The starting design is a nanobody that lays all three binding loops against a largely helical patch of Polynucleobacter LigA, an NAD-dependent DNA ligase.

Target sequence: MAVTKKQTLEELKQLEKKYESLVWYARKSPEQIATFPRLQDAIDRVEQQYPNETADLRSARTGDWSHGFNSGMLAATRLAQELMKFEPEVAYVNFPDLMT

Starting nanobody: QVQLQESGGGLVQAGGSLRLSCAASGSISNILPMGWYRQAPGKQRELVAAIFPFDVTEYANSVKGRFTISRDNAANTVYLQMNSLKPEDTAVYYCNVVLDLDGGRTAPYWGQGTQVTVSS

The predicted pose of the binder on its target:
């Protein structure tokens, strides 16, 4: 399978945006919202964009695990983008089964 | 730890424009707002403009429509475009970044300030 560097970087940037938003969301506190009321507008935008993922973060059962997963994905997508600086414009990749 | 480097202040005639810049360096993944405050002699420091994640902005009423805050996420730099400047805009302008620390704590960081002087 052939992929372009541009396509790969676009996908990584979208993933980074997602996980950046979710990590940011998980760290907000009532004290911060009281200090900066406009934070509620930003919180609402994250919930509208990622309703299932933010619900997982609010759940007592899944919240800690979800925050850990999102944080790891953010670090990994950032590292992958740095490594892409040394890749050719077209590359061949085998896609692992990431859903197991 | 965040270091802030401000630029763009100076002397300008009323009706003119200036663009302030503030580059934040260091570990910045946990930013709440970035923005600008100002303090004129004999007055309290006041918010001018702030930008929050996801393009949420806030402006003082006295600058709405004239000032625009923006952010370059890749460069961790915040800008204040100041148009239609008035003598009452004369002040020291301070860049501010607020970090989100563990346990819901916050840490504000301030620039050294840059003088903006608007002459008639």
């Amino acid at each position: 399978m052939a992929v372009t560097k541009k396509q790969t970087l676009e996908e990584l940037k979208q993933l980074e945006k997602k996980y950046e938003s979710l990590v940011w969301y998980a760290r907000k506190s009532p004290e911060q919202i009281a200090t900066f009321p406009r934070l509620q507008d930003a919180i609402d935008r994250v919930e509208q964009q990622y309703p299932n993922e933010t619900a997982d973060l609010r759940s007592a059962r899944t919240g800690d695990w979800s925050h850990g997963f999102n944080s790891g994905m953010l670090a990994a997508t950032r590292l992958a983008q740095e490594l892409m600086k040394f890749e050719p414009e077209v590359a061949y990749v085998n896609f692992p089964d990431l859903m197991t | 730890q965040v270091q802030l480097q401000e630029s763009g202040g100076g002397l300008v005639q009323a009706g003119g424009s200036l663009r302030l810049s503030c580059a934040a360096s260091g570990s910045i993944s946990n930013i709440l707002p970035m923005g600008w405050y100002r303090q004129a002699p004999g007055k309290q420091r006041e918010l001018v403009a702030a930008i929050f994640p996801f393009d949420v902005t806030e402006y003082a009423n006295s600058v709405k429509g004239r000032f625009t805050i923006s952010r370059d996420n890749a460069a961790n730099t915040v800008y204040l475009q100041m148009n239609s400047l008035k003598p009452e805009d004369t002040a020291v302008y301070y860049c501010n970044v607020v970090l989100d620390l563990d346990g819901g704590r916050t840490a504000p960081y301030w620039g050294q300030g840059t003088q903006v002087t608007v002459s008639s």

Numbering runs sequentially along each chain, not by an antibody scheme. In the binder's CDR1 loop, L32 nestles among target K28, Q32, F36 and L39. In CDR2, F52, P53, F54 and V56 cover a surface including target W24, R38, A42 and R45. In CDR3, D100 forms salt bridges with target R27 and K28, and D102 also pairs with R27. Every structure and outcome here comes from computation rather than experiment.

Trial 1 makes the replacements L to T at position 32, P to S at 53 and D to A at 55. Carrying them, the binder is predicted to bind far worse than the incumbent, the best design so far. No reliable pose emerges, but polar side chains probably suit the greasy surface of target W24, F36 and L39 poorly.

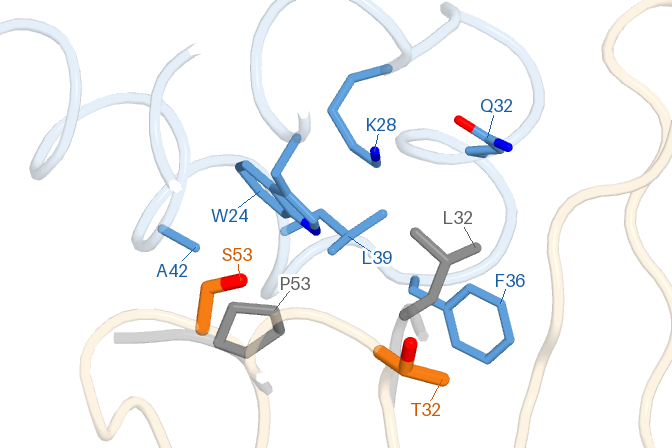
L to T at 32 and P to S at 53, overlaid on the earlier pose near target W24, F36 and L39, with old side chains gray, new ones orange and target residues blue. Dashes in these pictures mark polar contacts in a single prediction; only those that persist from model to model count as bonds in the text.

Trial 2 sets N to G at position 30, G to P at 104 and P to D at 108 against the incumbent, which has the predicted advantage. The original residues made little or no contact and the variant cannot be placed confidently, so contacts offer no explanation.

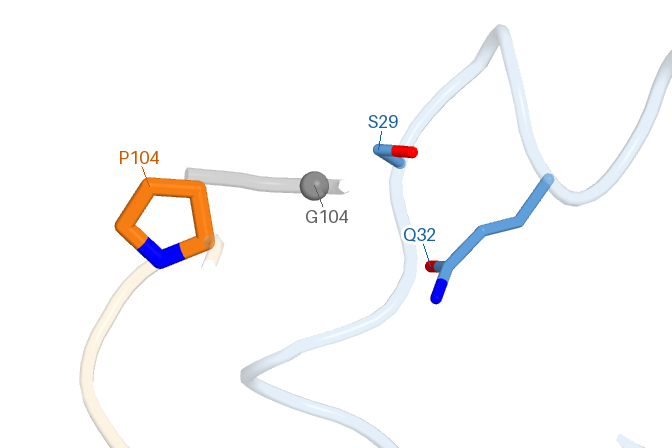
G to P at 104, beside target S29 and Q32.

In trial 3, the form with P to Y at position 33, V to I at 56 and T to R at 57 is expected to grip less tightly. Position 33 still meets target F36, but isoleucine keeps only A42 of valine's partners, and position 57 loses its backbone hydrogen bond to target R38. Loosening that helix contact may be the cost.

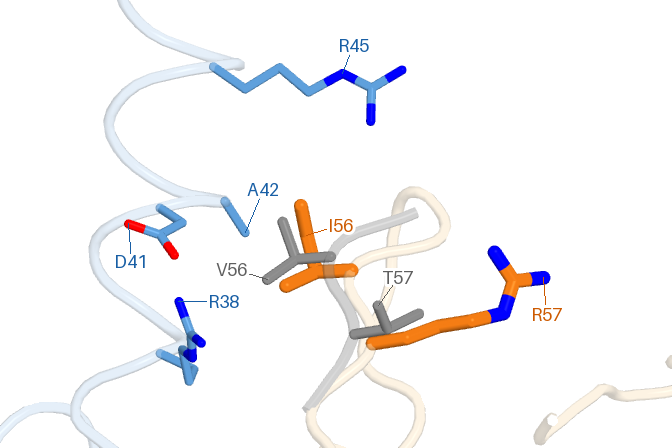
V to I at 56 and T to R at 57, by target R38, D41, A42 and R45.

Trial 4's binder, bearing L to I at position 32, F to V at 52 and D to N at 100, is modelled as engaging far less tightly. Its placement is uncertain. Valine offers less surface to target F36, R38 and L39, and neutral asparagine cannot form aspartate's salt bridges, though neither change is isolated.

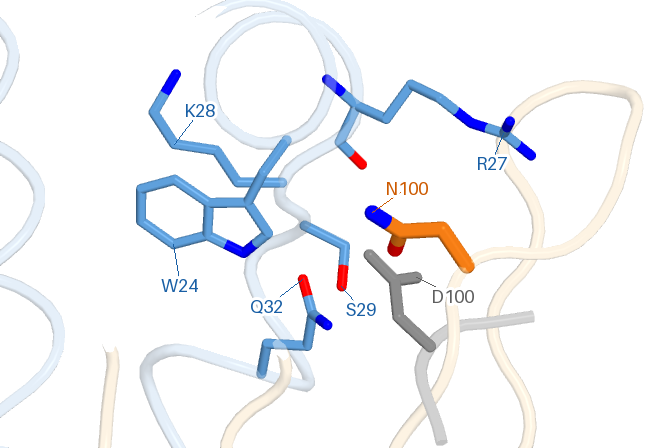
D to N at 100, near target R27, K28 and Q32.

Carrying L to I at position 32, L to N at 101 and T to S at 106, trial 5's binder is predicted to bind about like the incumbent, which stays. Isoleucine loses target K28 but keeps Q32, F36 and L39, suggesting that a similar hydrophobe is tolerated. The other replacements only graze the target.

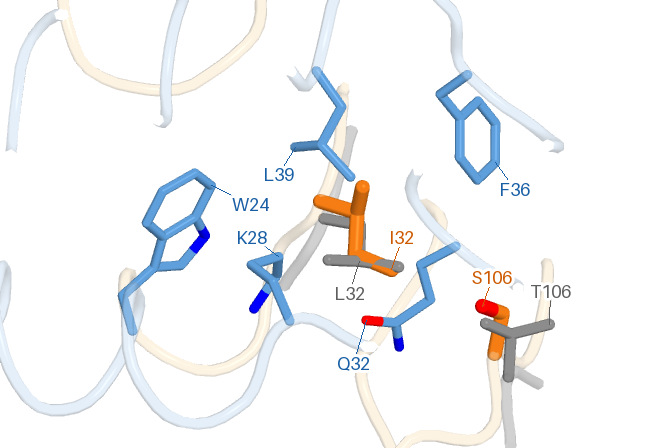
L to I at 32 and T to S at 106, near target Q32, F36 and L39.

Trial 6 tries N to H at position 30, P to G at 53 and D to N at 55, and the computed advantage goes to the incumbent. Histidine reaches target K17, but glycine gives up proline's contact with target W24. The binder shifts, and its L32 leaves target K28, Q32 and F36, perhaps because a floppier CDR2 anchors it poorly.

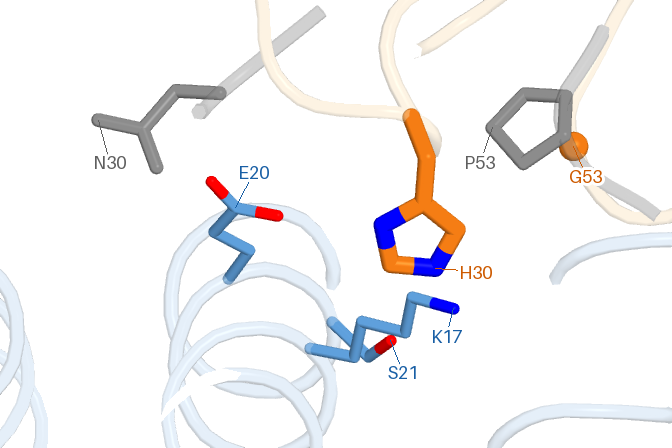
N to H at 30 and P to G at 53, with the old binder overlaid on the new pose near target K17, E20 and S21.

In trial 7, the form with L to R at position 32 is predicted to grip far less tightly. There is no dependable pose to inspect, but this lone replacement likely forces a charge against target F36 and L39, where leucine supplied a nonpolar surface.

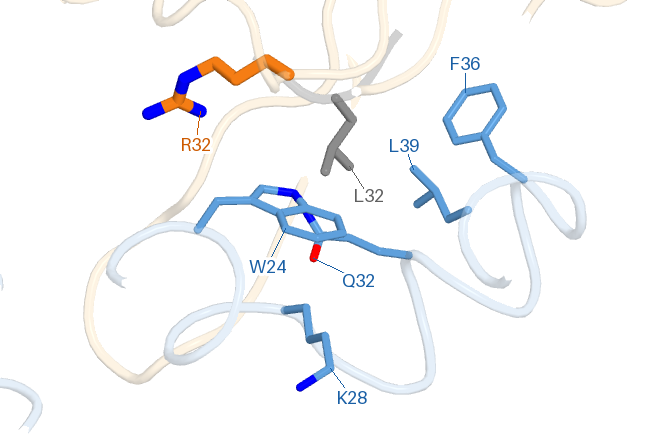
L to R at 32, among target K28, Q32, F36 and L39.

Bearing F to M at position 54, D to W at 100 and A to V at 107, trial 8's binder is expected to engage far more tightly and becomes the incumbent. Methionine leaves target S21 and W24, keeps A42, R45 and V46, and reaches Q49. Tryptophan trades salt bridges for packing against target W24, Q32, F36 and L39, while position 107 makes no lasting contact. The replacements may cooperate, with one ring vacating W24 as another arrives.

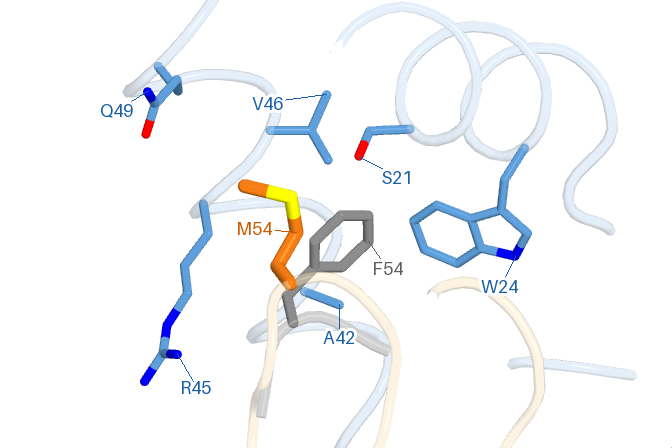
F to M at 54, near target W24, A42, R45, V46 and Q49.

Carrying P to A at position 33, F to Y at 52 and G to S at 103, trial 9's binder is predicted to bind better and takes over. Tyrosine retains target F36, R38 and L39, while the alanine and serine make no steady contact. Binder L32 gains target W24, Q32 and F36, so the benefit may come from the loops resettling.

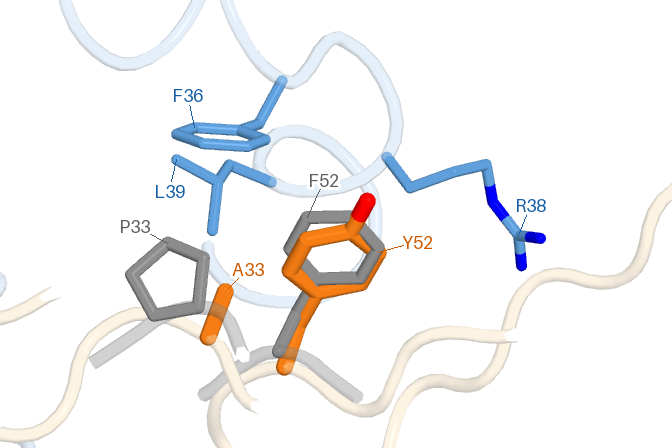
F to Y at 52 and P to A at 33, by target F36, R38 and L39.

Trial 10 pits I to Y at position 31, Y to W at 52 and P to L at 53 against the incumbent, which holds a large predicted advantage. Tryptophan keeps tyrosine's partners, but leucine loses target L39 and A42, and binder V56 slips off target R38. The added bulk may crowd CDR2.

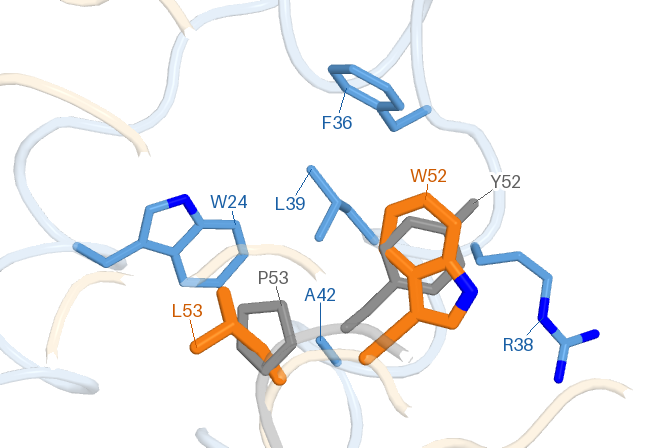
Y to W at 52 and P to L at 53, near target W24, F36, R38, L39 and A42.

In trial 11, the form with M to L at position 54, E to Q at 58 and G to Q at 104 has a far weaker computed grip. No trustworthy pose results. Branched leucine may fit methionine's site badly, position 58 loses its charge beside target R38, and replacing glycine could strain backbone hydrogen bonds to target S29 and Q32.

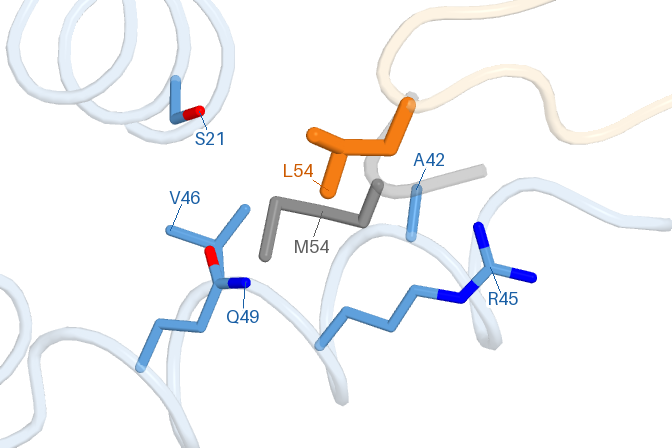
M to L at 54, beside target R45, V46 and Q49.

Bearing D to Y at position 102, trial 12's binder is predicted to engage more tightly and is carried forward. The backbone hydrogen bond to target R27 survives, and the ring now rests against V23 and R27. Either the added packing or shedding a charge beside that nonpolar patch could help.

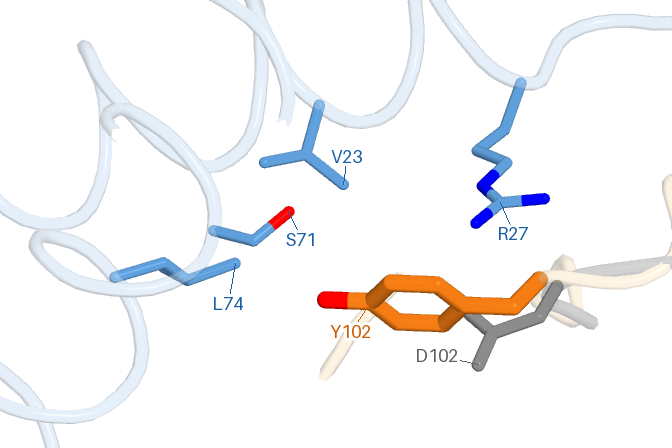
D to Y at 102, near target V23, R27, S71 and L74.

Carrying Y to F at position 52, trial 13's binder is expected to bind far worse. Without its hydroxyl, the ring keeps target F36 and L39 but loses R38. Binder P53 and Y102 also lose target A42 and V23, respectively. A polar group on this ring seems to matter, though these lost contacts need not be the reason.

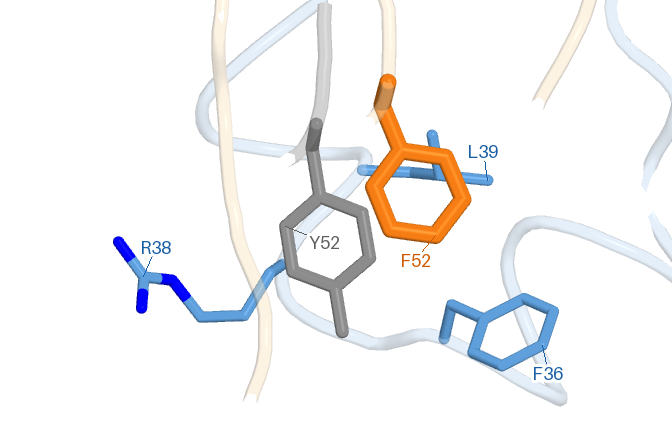
Y to F at 52, by target F36, R38 and L39.

Trial 14 compares I to T at position 31, Y to H at 52 and Y to N at 102 with the incumbent: roughly a predicted tie, so nothing changes. Threonine, like isoleucine, only brushes target E20. Histidine loses target R38, as phenylalanine did, which suggests ring polarity matters more than that contact. Asparagine loses tyrosine's packing but preserves the backbone bond to target R27.

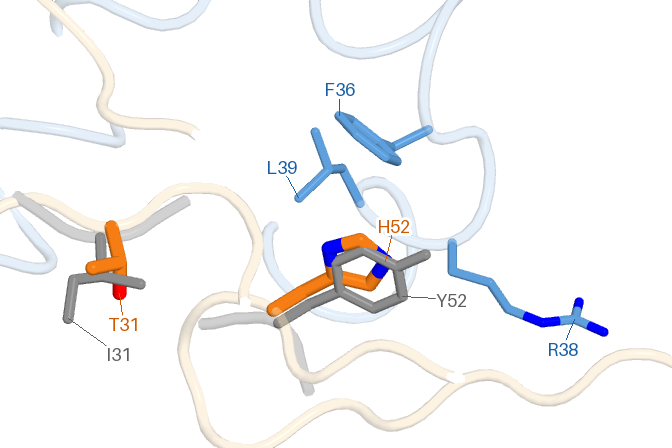
Y to H at 52 and I to T at 31, with target F36, R38 and L39.

In trial 15, the form with M to D at position 54, W to F at 100 and T to H at 106 is modelled as gripping far less tightly. Its pose is unresolved. Aspartate plausibly suits nonpolar target A42 and V46 poorly, and a smaller ring may cover less of target V23 and W24.

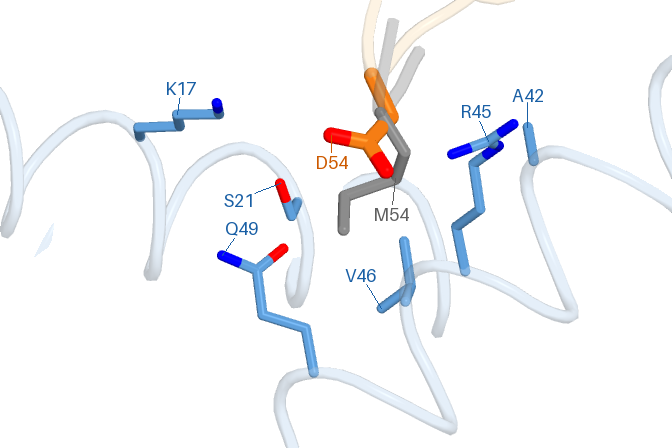
M to D at 54, near target A42, R45, V46 and Q49.

Bearing S to R at position 29, L to F at 32 and T to S at 106, trial 16's binder is predicted to engage far less tightly. Arginine gains a salt bridge to target E82 but sits close to positively charged R78. Phenylalanine loses leucine's contact with target W24, and serine swaps packing for a hydrogen bond at target Q32. Repulsion and poorer fit may both contribute.

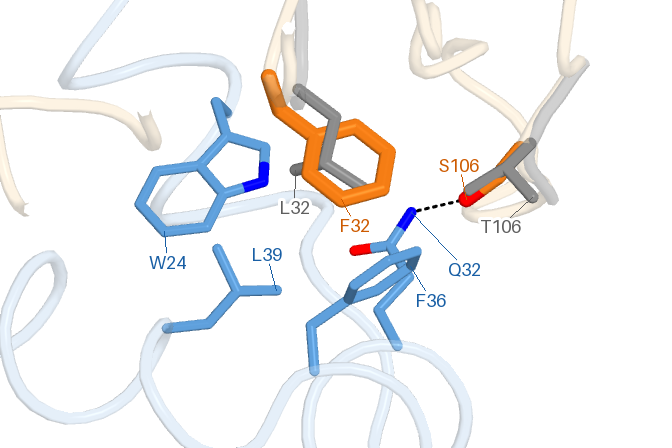
L to F at 32 and T to S at 106, near target W24, Q32, F36 and L39.

Carrying N to S at position 30, P to A at 53 and Y to K at 102, trial 17's binder is expected to bind far worse. Position 30 moves its hydrogen bond from target R78 to R27, and alanine keeps target W24 but misses L39 and A42. Lysine loses tyrosine's contacts, perhaps repelled by target R27.

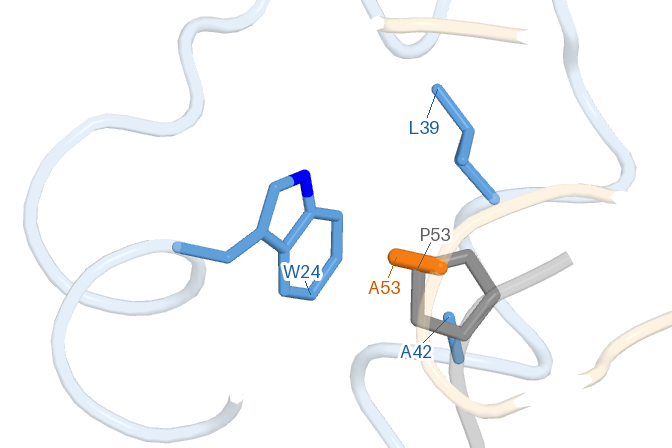
P to A at 53, beside target W24, L39 and A42.

Trial 18 tests N to G at position 30, M to F at 54 and W to D at 100, and the computed advantage lies heavily with the incumbent. Glycine loses the hydrogen bond to target R78, phenylalanine returns to target W24, and aspartate regains its salt bridges. Those bridges apparently cannot offset the losses, which include tryptophan's packing and binder P53's contacts with target L39 and A42.

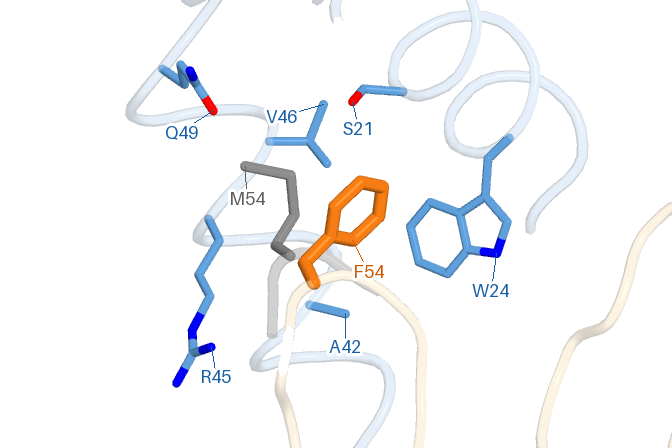
M to F at 54, near target S21, W24, A42 and V46.

The best design overall comes from trial 12 and is predicted to bind far better than the start, with a confidently modelled interface. It carries the new residues A33, Y52, M54, W100, Y102, S103 and V107.

Final nanobody: QVQLQESGGGLVQAGGSLRLSCAASGSISNILAMGWYRQAPGKQRELVAAIYPMDVTEYANSVKGRFTISRDNAANTVYLQMNSLKPEDTAVYYCNVVLWLYSGRTVPYWGQGTQVTVSS

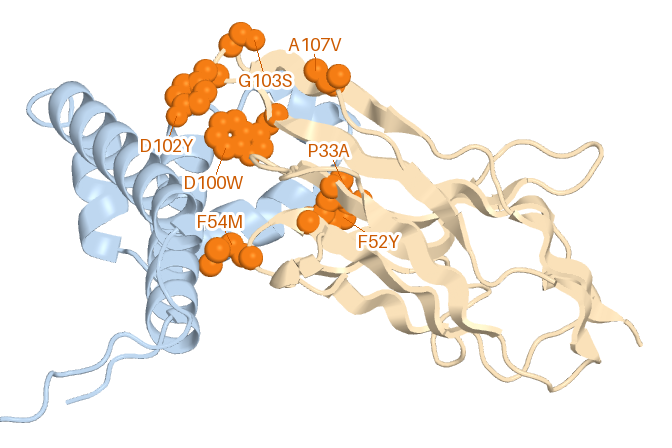
The whole final complex, with the target pale blue, the binder pale orange and side chains that differ from the start as orange spheres.

For this target, the predictions favor closely fitted nonpolar cover over V23, W24, F36, L39, A42 and V46. On the binder, that means an aliphatic residue at 32, a ring with a polar group at 52, proline at 53, and methionine at 54 together with tryptophan at 100. Position 102 does best uncharged, with tyrosine the best supported choice. Binder V56, T57, E58 and G104 look worth keeping, although, like several of these preferences, they were tested only in combination.

The predictions argue against charge at 32 or 54, extra bulk across 52 and 53, stripping the hydroxyl from binder Y52, and positive side chains beside target R27 or R78.